Interviewer: How does a nanobody grip a site where greasy side chains sit among acidic ones and exposed backbone?

Designer: That is the problem posed by this Big-1 domain-containing protein from Planctomycetota. All structures and binding outcomes here are computer predictions, not measurements.

Interviewer: The target is MKLVNRKSMFFYLMCIGILFMNSCAQTPPYGEAIKIIVTPHKLSICSGSEDTIFVKLLDKEGGPLFGMEVKAVSTSPTVATVTPGALTDATGKATFTVKGISPGATTIVLSVAGQKATMEVIFIEH

The starting nanobody is QVQLQESGGGLVQAGGSLRLSCAASGRSFSSLNMGWFRQAPGKEREFVAAINSSGSITNYADSVKGRFTISRDNAKNTVYLQMNSLKPEDTAVYYCAARGPDPNGLFRVYWGQGTQVTVSS

Folding the sequences together gives this model.
């Protein structure tokens, strides 16, 4: 039986929340220290294709960050578009769809809590 | 600094519906991502649903997809969970949760006290 209150002044329960909870939730003054893992780092798309990228958010202790909004922008949306935003699930994972538009290359910029990560998309005409 | 109060729990027969509400006070509700979790006796608390601050993005546990709908009304500082086609295994204490920046810019999770949902067979 887990006691949430420890972290917590909040949690009796939750601690749970991460179950929380979370003695380890301290972050730097410029915002929460977040480890952003993007899979894949590079994606090749053929004509008429969609594919998926995953973003996993972890705190500095490796715990998953639930309920974080990750925003995504394609730097060249005429080459490929991306789901503009997603929320992380209980495992810290957010999912984005990339859709190829025309041949070329673009970068997907992912941002959350003032931090950014990128991955590359190449649209290949066959 | 955010206080959350759930309501709408109760006893319902299998196949029935309930709508949970969670009223938030303290800080600006419109800056918070909101969610619902539940905990059955003897089990760990599990994720049910989440919604971002604008309401444009939702996420659901696989066990509730197609049956539950999360929504929010930022004018009323309230998040809702519409629960349809309820099953006995949905019986749990349901907790409202909020995530958003605290005064120091850290993203914190705030919890309600829970509301009991009991689904009879």
């Amino acid at each position: 039986m887990k006691l949430v209150n420890r972290k917590s002044m909040f949690f009796y329960l939750m601690c749970i929340g991460i179950l929380f909870m979370n003695s380890c939730a301290q972050t730097p003054p410029y915002g929460e220290a977040i480890k952003i893992i993007v899979t894949p780092h590079k994606l090749s798309i053929c004509s008429g294709s969609e594919d998926t990228i995953f973003v996993k958010l972890l705190d500095k202790e490796g715990g998953p960050l639930f309920g974080m909004e990750v925003k995504a922008v394609s730097t060249s949306p005429t080459v490929a578009t991306v789901t503009p935003g997603a929320l992380t699930d209980a495992t810290g994972k957010a999912t984005f769809t990339v859709k190829g538009i025309s041949p070329g290359a673009t970068t997907i910029v992912l941002s959350v809590a003032g931090q950014k990560a990128t991955m590359e998309v190449i649209f290949i005409e066959h | 600094q955010v206080q959350l109060q759930e309501s709408g729990g109760g006893l319902v027969q299998a196949g029935g519906s309930l709508r949970l509400s969670c009223a938030a006070s303290g800080r600006s509700f419109s800056s918070l991502n909101m969610g619902w979790f539940r905990q059955a006796p003897g089990k760990e608390r599990e994720f049910v649903a989440a919604i971002n601050s604008s309401g444009s993005i939702t996420n659901y546990a696989d066990s509730v997809k197609g049956r539950f709908t999360i929504s929010r009304d930022n004018a009323k500082n309230t998040v809702y969970l519409q629960m349809n086609s309820l099953k006995p295994e949905d019986t749990a204490v349901y907790y409202c949760a909020a995530r958003g920046p605290d005064p120091n810019g850290l993203f914190r999770v705030y919890w309600g006290q829970g509301t009991q949902v009991t689904v009879s067979s």

Numbering each chain sequentially, where do they meet?

Designer: The binder's framework residues F37 and F47 rest on target F66 and A90. Binder N33 and R99 hydrogen-bond to the backbone of target G67 and F66, while CDR2 covers the strands carrying target E69 and L87.

Interviewer: With I51Y, I57S and L106K together, is the binder predicted to become less sticky?

Designer: Yes, less sticky, with no reliable pose. In CDR2, I57 originally lies against target E69, G85, A86 and L87. I51 only grazes target L87, as L106 in CDR3 does target G31. Serine may cover too little, but the substitutions cannot be separated.

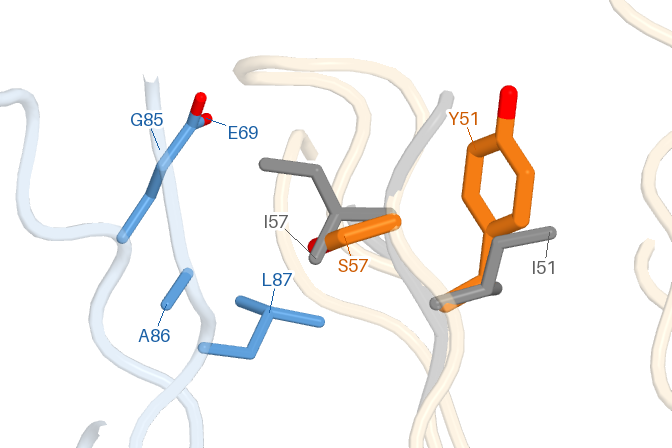
I57S and I51Y laid onto the earlier pose near target E69, G85, A86 and L87, with old side chains gray, new ones orange and target residues blue. Each close-up shows one of several predicted models, with close polar atoms joined by dashes; a bond that most other predictions lack is treated as absent in the text.

Interviewer: Assume I57N alone. Is binding predicted to drop?

Designer: Yes, steeply, and the pose becomes uncertain. Asparagine is similar in size but polar, so this largely nonpolar patch probably favors isoleucine's hydrocarbon surface.

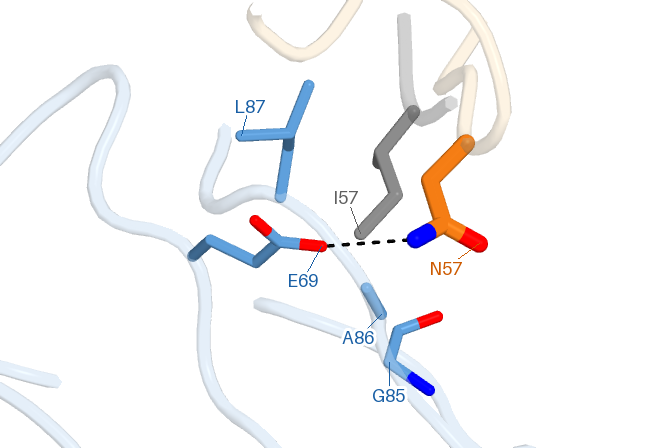
I57N with target E69, G85, A86 and L87.

Interviewer: Is N104Q, in CDR3, predicted to bind worse than the current lead?

Designer: No, about equally. Neither amide makes a steady target contact, so the starting design stays.

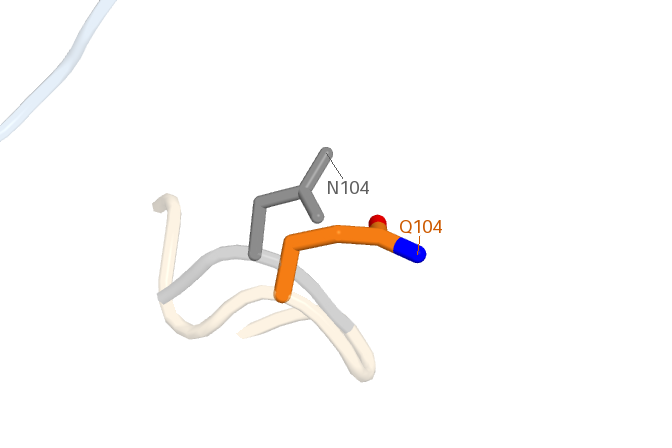
N104Q, with the old binder laid onto the new pose and no target residue close enough to draw.

Interviewer: Does L106F improve predicted binding?

Designer: No, it is on a par. The ring settles against target G31 and E32, where leucine only brushes G31, but the extra contact brings no clear benefit.

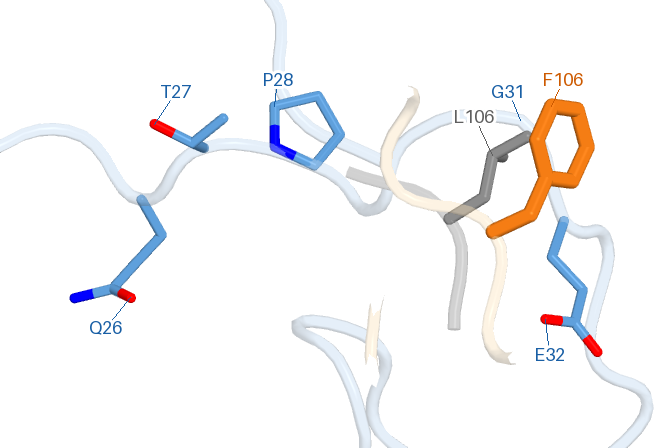
L106F with target Q26, T27, P28, G31 and E32.

Interviewer: Good or bad for predicted binding: R108I?

Designer: Neither. This CDR3 position has no lasting target contact, whether charged or greasy.

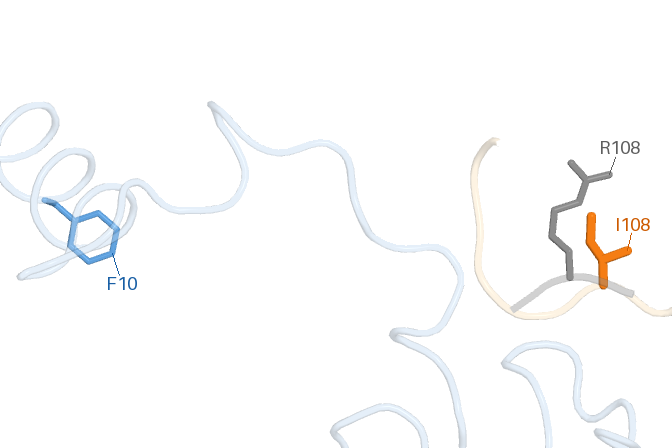
R108I with target F10.

Interviewer: Do I57M, R99K and L106I make the modelled binder less sticky?

Designer: Yes, far less, leaving no dependable pose. They alter I57's packing, L106's slight touch, and R99 in CDR3, which bonds to target F66's backbone and leans on M68. Flexible methionine may fit less snugly, and lysine lacks arginine's broad hydrogen-bonding group, but no single culprit is isolated.

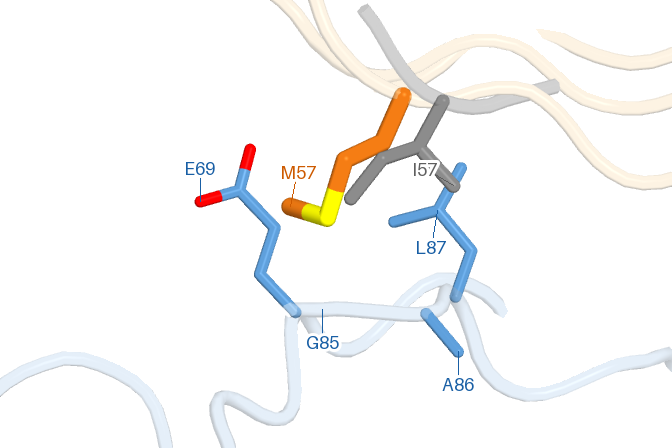
I57M with target E69, G85, A86 and L87.

Interviewer: Suppose N52V is introduced. Does predicted binding fall?

Designer: Yes, sharply, with no convincing pose. In CDR2, N52 hydrogen-bonds to target E69 and packs against it and L87. Valine cannot make that bond, and its branching near the backbone may fit poorly.

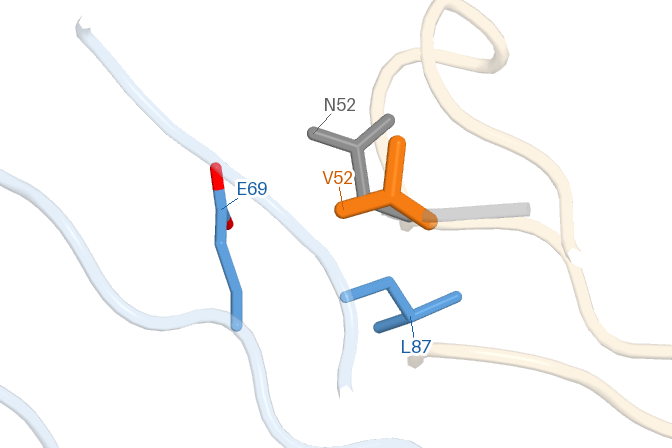
N52V with target E69 and L87.

Interviewer: Is a design with I51K, G105N and R108N predicted to be worse than the current lead?

Designer: Yes, much worse, and its placement is uncertain. Binder I51 and G105 only skim the target, at L87 and at G31 and E32 respectively, and R108 has no steady partner. Those contacts don't explain the drop; disturbed loop shapes might.

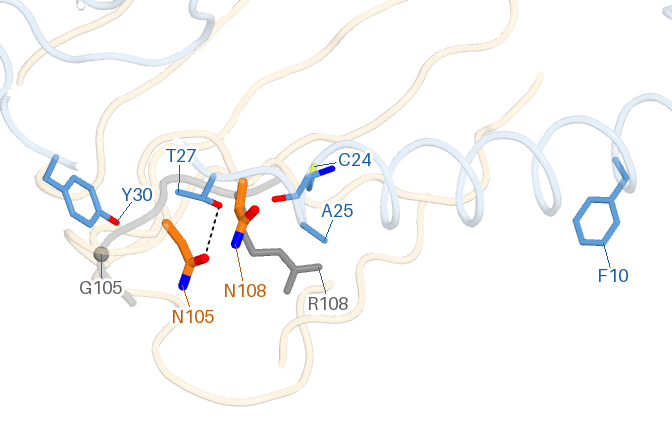
R108N and G105N with target F10, C24, A25, T27 and Y30.

Interviewer: Does F107T improve on the current lead's predicted binding?

Designer: No, it declines, and no trustworthy pose emerges. The CDR3 ring sits against target M68, which the shorter threonine may fail to reach.

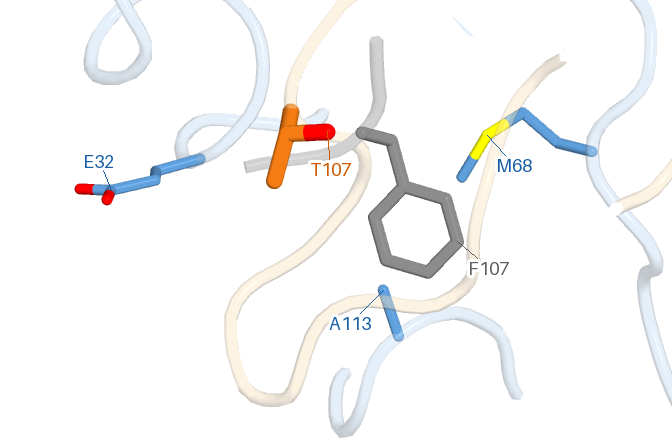
F107T with target E32, M68 and A113.

Interviewer: Is N104P good or bad for predicted binding?

Designer: Good, and it becomes the current lead. Neither residue contacts the target steadily, but the pose shifts. Binder L106 takes over target M68, while F107 moves onto target E32, I34 and L65. Proline restricts the backbone, so it may act by shaping CDR3.

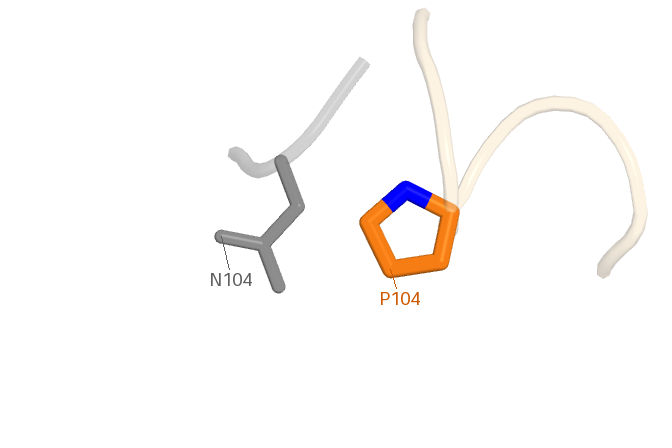
N104P, with the old binder laid onto the new pose and no target residue close enough to draw.

Interviewer: Adding S31D, L106F and F107K, is the binder predicted to be less sticky?

Designer: Yes, less sticky. Binder position 31 in CDR1 makes no steady contact either way. F106 keeps target M68 and adds G31, E32, I34 and L65, while K107 swaps the ring's packing for a salt bridge with target E61. An exposed charge pair may not repay that loss, though the design doesn't isolate it.

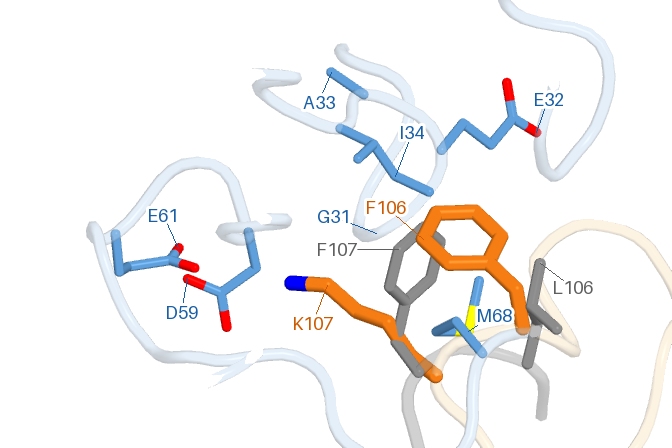
L106F and F107K with target G31, E32, A33, I34, D59, E61 and M68.

Interviewer: Assume N52I goes into the current lead. Is binding expected to drop?

Designer: Yes, heavily, without a credible pose. In this lead N52 simply packs against target L87, so a lost hydrogen bond cannot be the whole explanation. Like valine, isoleucine is greasy and branches near the backbone, which this spot seems to reject.

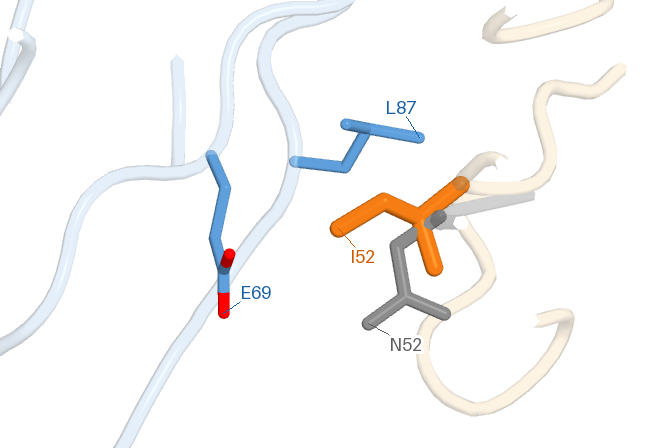
N52I with target E69 and L87.

Interviewer: Is the design with N33S, G100L and F107N predicted to be worse than the current lead?

Designer: No, it is far better, and all of them carry forward. In CDR1, S33 keeps the bond to target G67's backbone and now nestles against that residue. Position 100 in CDR3 still has no steady contact. N107 gives up target E32 and I34, hydrogen-bonds to target D59 and P64's backbone, and packs on D59 and L65.

The pose shifts too: binder A50 gains target F66 and R99 gains G67, while L106 leaves M68. A closer fit with well-matched polar groups plausibly helps, but the credit cannot be divided.

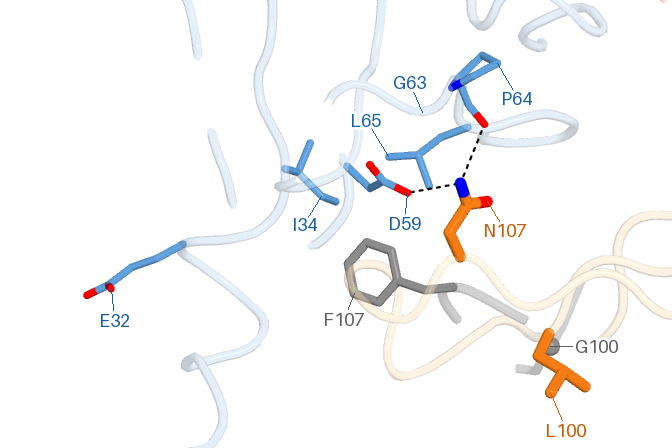
F107N and G100L with target E32, I34, D59, G63, P64 and L65.

Interviewer: Does G35R improve predicted binding over that lead?

Designer: No, it declines severely, with no reliable pose. This CDR1 glycine just touches target F66, and a long, charged arginine probably crowds the space that ring occupies.

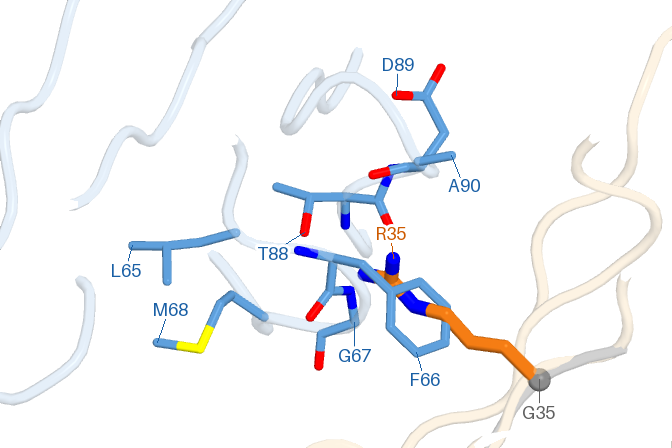
G35R laid onto the earlier pose, with target L65, F66, G67, M68, T88, D89 and A90.

Interviewer: Good or bad for predicted binding: N107M?

Designer: Bad. Methionine rests on target I34 and loses asparagine's hydrogen bonds. As the pose moves, binder F37 leaves target A90, F47 leaves F66, and N52 leaves L87. The amide seems to help hold the whole arrangement in register.

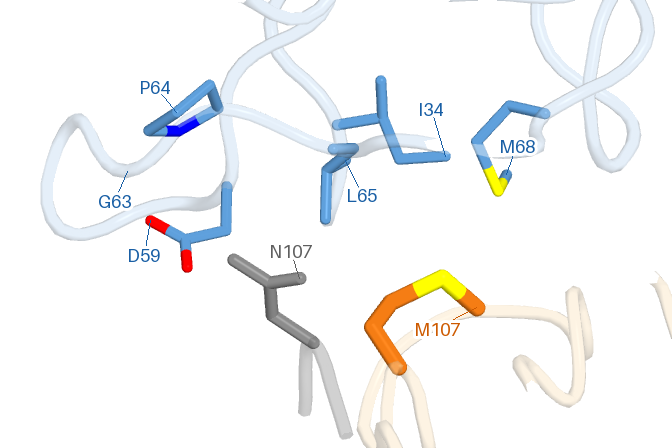
N107M with target I34, D59, G63, P64, L65 and M68.

Interviewer: Which design is best overall?

Designer: The one carrying N33S, G100L, N104P and F107N. It is predicted to bind far better than the start, with moderate confidence in its interface.

Its sequence is QVQLQESGGGLVQAGGSLRLSCAASGRSFSSLSMGWFRQAPGKEREFVAAINSSGSITNYADSVKGRFTISRDNAKNTVYLQMNSLKPEDTAVYYCAARLPDPPGLNRVYWGQGTQVTVSS

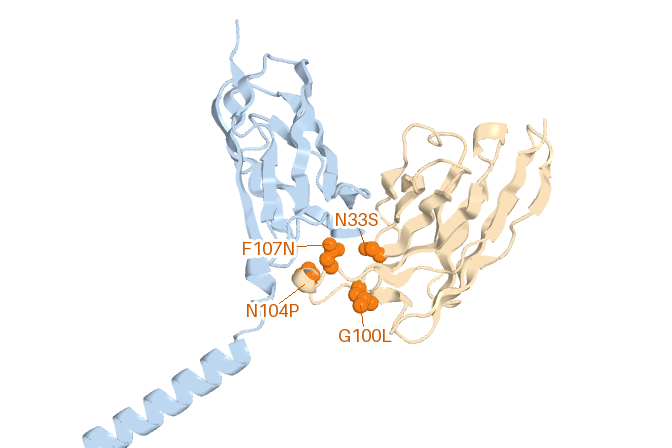
The final complex, with the target pale blue, the binder pale orange and side chains that differ from the start as orange spheres.

Interviewer: What does this target want from a binder?

Designer: The predictions favor enclosing target F66 with binder F37, F47, A50, A97, R99 and V109, with glycine at 35 leaving room. They favor nonpolar I57 over target G85 to L87, and N52's small amide beside target E69 and L87. Binder S33, N59 and R99 supply hydrogen bonds to exposed target backbone. In CDR3, the preference is for proline at 104 and an amide at 107 that reaches target D59 and P64.

They argue against arginine at 35, greasy branched residues at 52, polar replacements at 57, and methionine in place of N107. Extra contact alone, as with L106F, is no guarantee of stronger predicted binding.